The starting design is a nanobody modelled against VapC, an archaeal ribonuclease. It sits mainly on its CDR2 loop, which covers a helical patch of the target, with CDR1 and CDR3 at the edges.

Target sequence: MAIFIDTGLFLALYNAEDAHHQRSKELFKDALTGSLGRIYTSDYVIDEAITIIMVRTKQHNLAAELGKYLIESPRITKLTVDGDVFTEAWRIFQSLNDKFLSFTDCTSLALLEKHRLNQIMSFDHGFDGLTKRIA

Starting nanobody: QVQLVESGGGLVQAGGSLRLSCAASGYTSSNYDMGWFRQAPGKEREGVAAMEDGIEIALYADSVKGRFTISRDKGKNTVYLQMDSLKPEDTATYYCAALDGHFFAPSPDQWGQGTQVTVSS

Structure prediction before any mutation:
Amino acid sequence: MAIFIDTGLFLALYNAEDAHHQRSKELFKDALTGSLGRIYTSDYVIDEAITIIMVRTKQHNLAAELGKYLIESPRITKLTVDGDVFTEAWRIFQSLNDKFLSFTDCTSLALLEKHRLNQIMSFDHGFDGLTKRIA
Amino acid sequence: QVQLVESGGGLVQAGGSLRLSCAASGYTSSNYDMGWFRQAPGKEREGVAAMEDGIEIALYADSVKGRFTISRDKGKNTVYLQMDSLKPEDTATYYCAALDGHFFAPSPDQWGQGTQVTVSS
């Protein structure tokens, strides 16, 4: 059993003004208890999370704190978007022409397939019908 | 190497309160999580409370939920356990530990010496 965590979850955790802040805390608490199995994310998600929180909040210290947590946490396994994942993500992106999933989201779908993960923790409804979404 | 020192234990009557402290020294990472464990005589050591470093999320064993509160002094590498509504069943040696995995997983990397809490009926 395992859970992959999407960018929006981490953004909501680190911005008290985010509409999903309280829900994100509840969801991440569930993950930390081990009830959802091992916690995964990716280098592309980390990149996106740091960048977006920097842009949205304009607080470099907050972006650095988020980055430090995601990079250094021993409870979060950080998957790498390597060449075969990148190629598969590009194929997925091209095939989903009627969805508003980002390229990072497509790399997440490729990682889910590669690592046999079957659920994502995300506030993005674009994952509905593609994988099990916990929100 | 990290050194952990617990304090604040003692003898208290049922219904009373105690506050435990754990000071860490030699710790160089701000992302090092801290937790409280306890062991009663003849029983296995069990997880009591833990706090995720970098995010203010606290986890509690069911037996202490609503009565105990873990907190952290972000500037001092100190974690606290506020214990209210104490019961005789809470009598144990309480240990602070550095967490290296699942919050209530056995065998954290490092333990303090422990502090005795005794709750009289």

Every structure and binding outcome described here is a computational prediction, not a measurement. Numbering is sequential along each chain, and residues are the nanobody's unless assigned to the target.

In CDR2, I55, I57 and L59 cover a largely hydrophobic surface that includes target F28, L32 and Y69, while E52 and CDR1's D33 form salt bridges with target R75. Each variant is made from the parent sequence, the best design up to that point.

## Variant 1: N31H, I57D, H102L

N31 rests on target Y69, I57 on target K25, F28, K29 and L32, and H102 on target G34, with a hydrogen bond to target T33. Predicted binding comes out weaker than for the parent sequence. No reliable pose emerges, possibly because aspartate puts a charge against target F28 and L32.

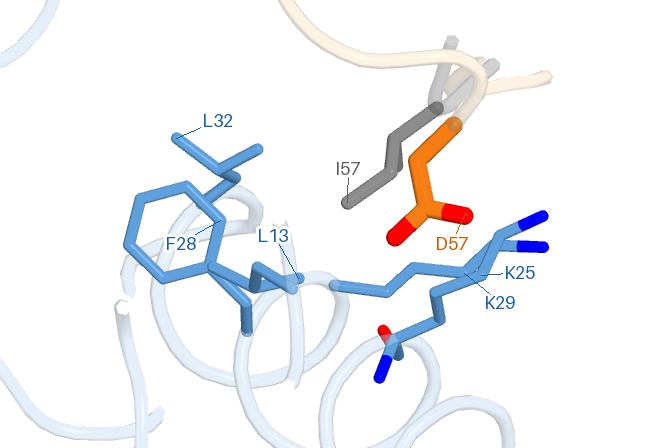
I57D laid onto the parent's pose near target F28, K29 and L32, with the old side chain gray, the new one orange and target residues blue. Throughout, dashed lines are the polar contacts of just the one model drawn; the text counts only contacts that most of the models share.

## Variant 2: Y32F, A58T, L99P

Y32 has no steady contact, A58's backbone hydrogen-bonds to target K29, and L99 grazes target R75. These edits are predicted to strengthen binding and are carried forward. P99 gains a backbone hydrogen bond to target R75, and H102 bonds to the backbone of target G37. Proline may stiffen CDR3 helpfully, though no edit is isolated.

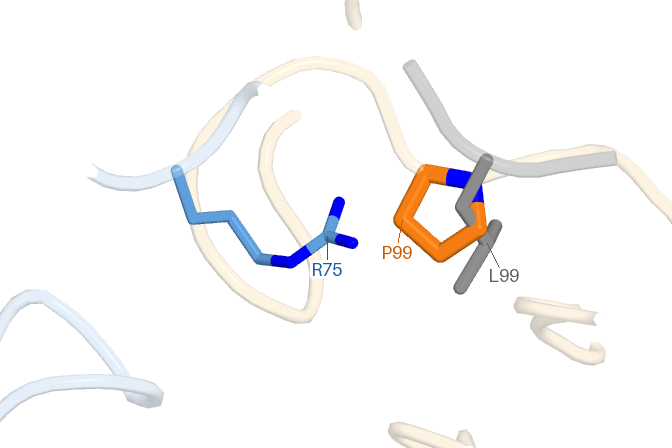
L99P beside target R75.

## Variant 3: I55R, P99T, F103K

I55 lies on target F28 and Y69, while the backbones of P99 and F103 bond to target R75 and L32, respectively. The variant shows a large loss of predicted affinity. Its placement is uncertain; arginine probably suits the aromatic patch poorly, and lysine adds positive charge near target R75.

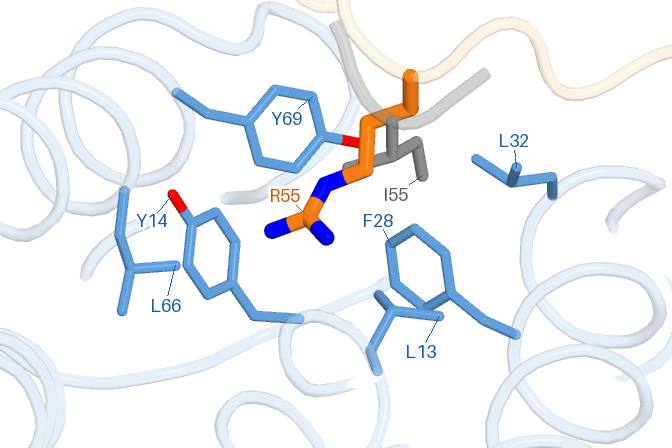
I55R laid onto the parent's pose near target Y14, F28 and Y69.

## Variant 4: I55V

This edit trims one carbon from the side chain lying on target F28 and Y69. Applied to the parent sequence, it favors predicted binding and is kept. Valine touches the same residues, so the contacts do not explain the gain; a smaller hydrophobe may simply fit more easily.

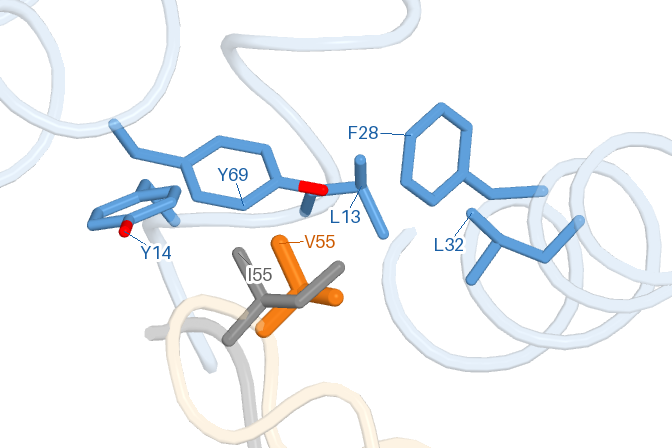
I55V with target Y14, F28 and Y69.

## Variant 5: E56G, L59M, F104I

E56's backbone bonds to target K25, L59 packs against target K29 and L32, and F104 brushes target T33. Predicted binding suffers badly. With no dependable pose the cause is unclear, though glycine could loosen CDR2.

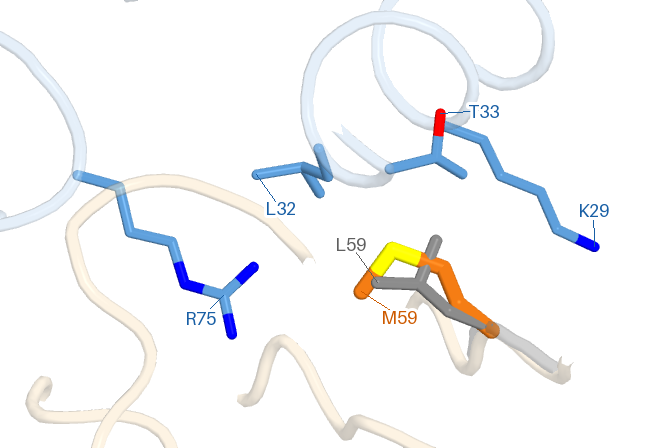
L59M with target K29, L32 and T33.

## Variant 6: S30W, E52V, P99E

S30 skims target K68, and P99's backbone bonds to target R75. E52 lies against target L32, hydrogen-bonds to target Y69 and pairs with target R75. On this prediction, the edits would make binding much weaker. The model finds no settled pose, perhaps because valine cannot replace glutamate's polar bonds.

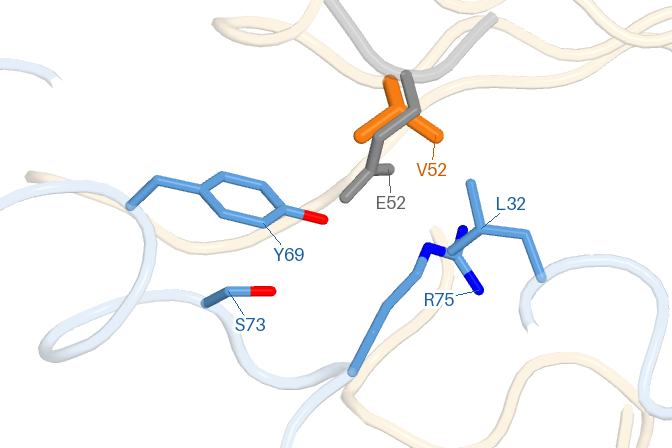
E52V with target L32, Y69 and R75.

## Variant 7: G54N, I57E, H102Q

G54's backbone bonds to target Y14, I57 covers target F28 and its neighbors, and H102 touches target T33 and G34. Modelled binding comes out far weaker than for the parent sequence. The pose is unresolved. An acid at 57 is again suspect, as is adding a side chain at 54.

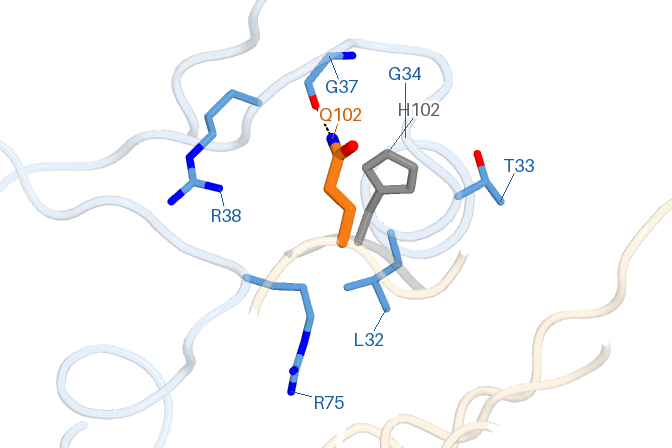
H102Q near target T33, G34 and R75.

## Variant 8: D33R, H102D, F103W

D33 forms a salt bridge with target R75, F103 leans on the same arginine, and H102 meets target T33 and G34. The edits leave predicted binding about as it is, and the parent stays. R33 brings like charge near target R75, and D102 and W103 have no steady contacts. New hydrogen bonds from N31 to target R75, and F32 packing on target K68, may compensate.

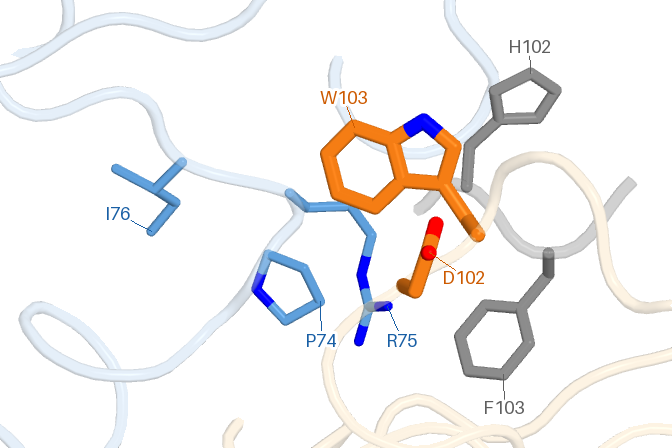
H102D and F103W near target P74 and R75, with the old binder laid onto the new pose.

## Variant 9: D33N, G54N, I57D

D33 pairs with target R75, G54 bonds to target Y14, and I57 spans target K25, F28, K29 and L32. The result is a steep loss of predicted affinity, with no trustworthy pose. Since variant 8 tolerates losing D33, the CDR2 edits are the likelier cause.

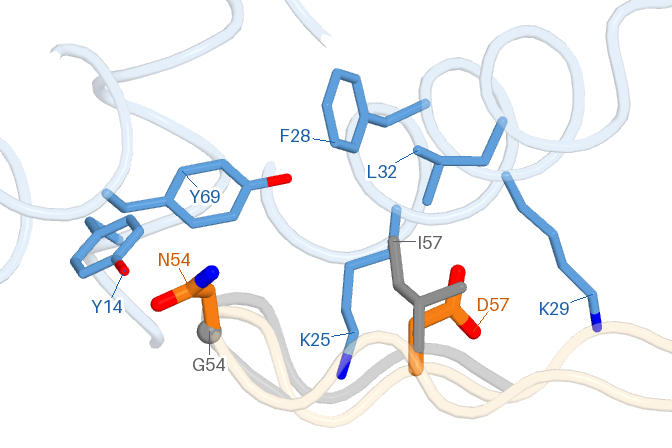
I57D and G54N laid onto the parent's pose near target Y14, F28 and L32.

## Variant 10: E52F

E52 packs against target L32, Y69 and R75, bonding to the last two. Applied alone, the edit disfavors predicted binding. Phenylalanine still touches target L32 and R75 but loses the hydrogen bond and salt bridge, suggesting that packing cannot substitute for the carboxylate.

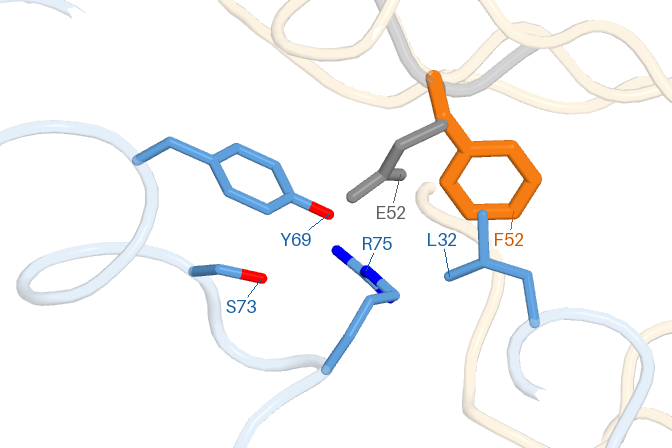
E52F with target L32, Y69 and R75.

## Variant 11: D100T, H102Q, F103L

D100 grazes target P74, H102 rests on target T33 and G34, and F103 on target R75. Predicted binding improves, and this becomes the parent sequence. T100's backbone bonds to target R75, L103 keeps the packing there, and Q102 only skims it. E52 adds a hydrogen bond to target S73, and L59 reaches target T33. The revised CDR3 may let CDR2 seat better.

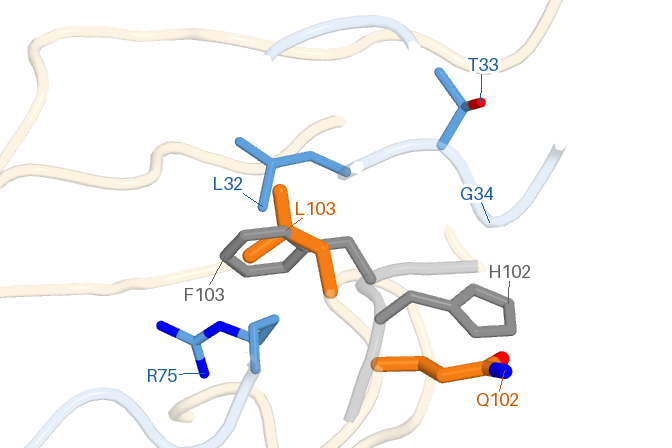
H102Q and F103L with target L32, T33 and R75.

## Variant 12: E52I, G54A, G101L

E52 bonds to target Y69, S73 and R75, G54 bonds to target Y14, and G101 brushes target P74 and R75. On this prediction, binding would be much weaker. No clear pose forms; losing the carboxylate and crowding two glycine positions could each contribute.

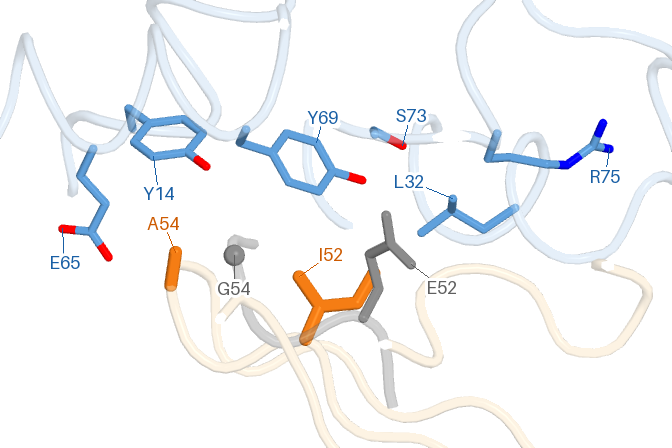
E52I and G54A near target Y14, Y69, S73 and R75.

## Variant 13: E52M, G54T, L59Y

E52 and G54 hold those same bonds, and L59 covers target K29, L32 and T33. Computed binding comes out far below that of the parent sequence. The pose shifts: Y59 keeps leucine's partners, but M52 lands on target F28 and Y69, displacing V55, and T54 meets target E65. Losing the polar anchors probably lets CDR2 slide.

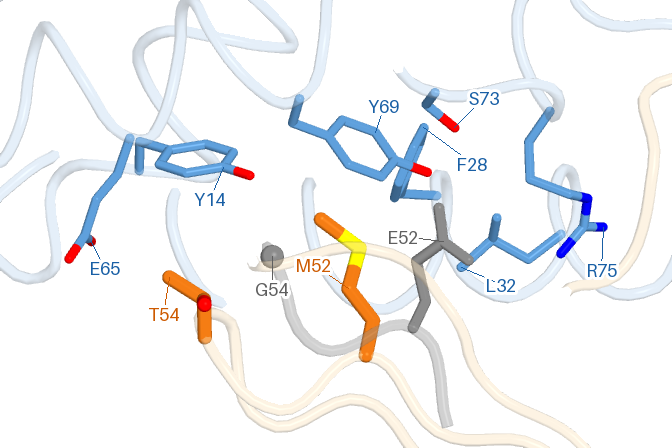
E52M and G54T with target Y14, F28, E65 and Y69.

## Variant 14: V55M, P99Q, G101W

V55 sits on target F28 and Y69, P99 bonds to target R75, and G101 lies lightly against target P74 and R75. These edits are predicted to weaken binding sharply. M55 additionally reaches target L13 and Y14, but Q99 loses contact, and hydrogen bonds from E52, G54 and E56 to target S73, Y14 and K25 disappear. The longer methionine may push CDR2 out of position.

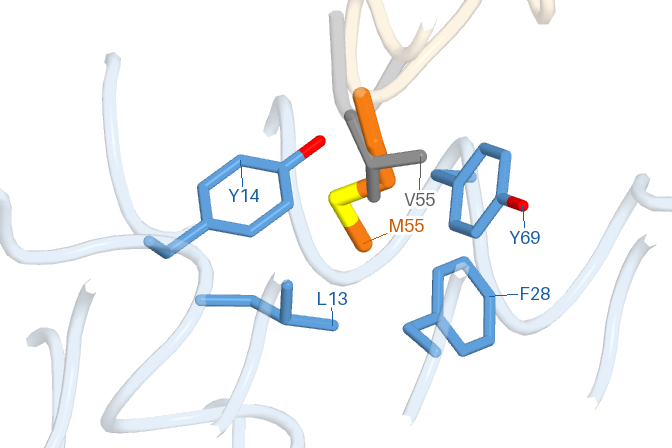
V55M with target L13, Y14, F28 and Y69.

## Variant 15: D33A

This edit removes D33's salt bridge with target R75. The variant gains predicted affinity and is carried forward. A33 hardly touches the arginine and T100 loses its bond to it, but N31's backbone gains one, and F32 settles on target K68 and Y69. Alanine may let CDR1 approach more closely while E52 still balances the charge.

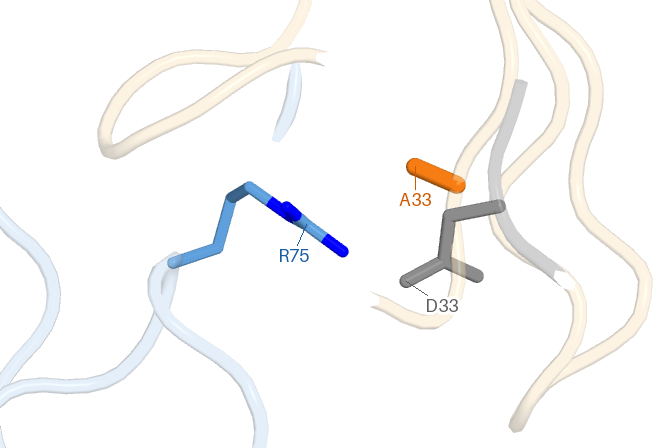
D33A beside target R75.

## Variant 16: V55T

V55 packs against target F28 and Y69, and the edit swaps one methyl for a hydroxyl. It strongly disfavors predicted binding. T55 keeps both contacts, but the backbone bonds from N31 to target R75 and from E56 to target K25 vanish. With shape nearly unchanged, the likely cost is burying a polar group.

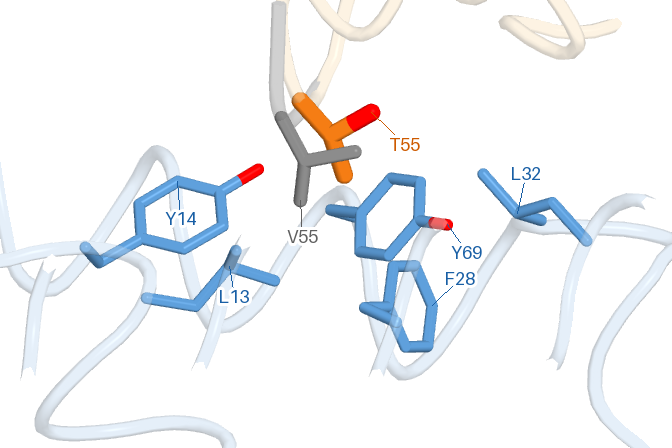
V55T with target Y14, F28 and Y69.

## Variant 17: N31I, D53F, P108T

N31 hydrogen-bonds to target R75, whereas D53 and P108 have no steady contacts. Predicted binding improves, and all three edits are kept. I31 and T108 make no lasting contact, and F53 just grazes target Y69. F32 now packs on target P74 and bonds through its backbone to target R75, so the benefit may be indirect, despite lost contacts with target K25.

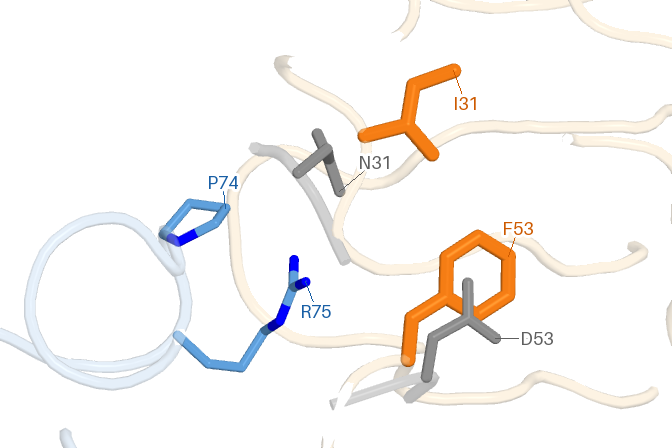
N31I and D53F near target P74 and R75.

## Variant 18: Q102L

Q102 lightly touches target G34, G37 and R75. On this prediction, the edit would make binding little different, so the parent stays. L102 only brushes target L32 and G34, consistent with a tolerant edge position.

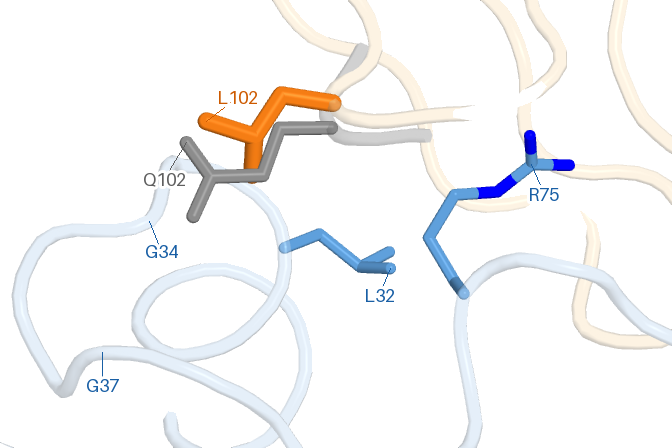
Q102L near target L32, G34 and R75.

## The final design and the target's preferences

The best design is variant 17, with a confidently modelled interface and predicted binding far stronger than at the start.

Final sequence: QVQLVESGGGLVQAGGSLRLSCAASGYTSSIFAMGWFRQAPGKEREGVAAMEFGVEITLYADSVKGRFTISRDKGKNTVYLQMDSLKPEDTATYYCAAPTGQLFAPSTDQWGQGTQVTVSS

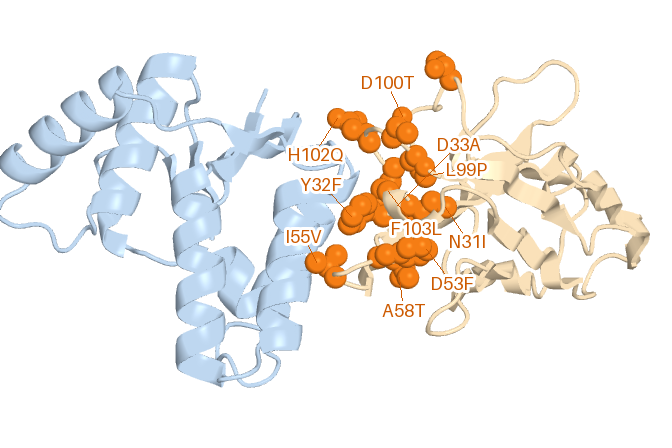
The final complex, with the target pale blue, the binder pale orange and side chains that differ from the start as orange spheres.

The predictions favor a compact, hydrophobic CDR2 held by polar anchors. Position 55 prefers valine against target Y14, F28 and Y69, while I57 and L59 cover target K29 and L32. Position 52 favors glutamate, which bonds to target Y69, S73 and R75, and G54 bonds to target Y14 through its backbone.

Around this core, aromatic F32 lies along target K68, Y69 and E72 to P74. Target R75 takes backbone bonds from F32, P99 and G101 and packs against L103. A second acid for it is unnecessary, as alanine outperforms aspartate at 33. Position 102 tolerates varied side chains.

The clearest things to avoid, on these predictions, are a hydroxyl at 55 and a hydrophobic replacement for E52. Long side chains at 55, acids at 57, any side chain at 54, bulk at 101 and replacing P99 also look unfavorable, although each is tested only alongside other edits.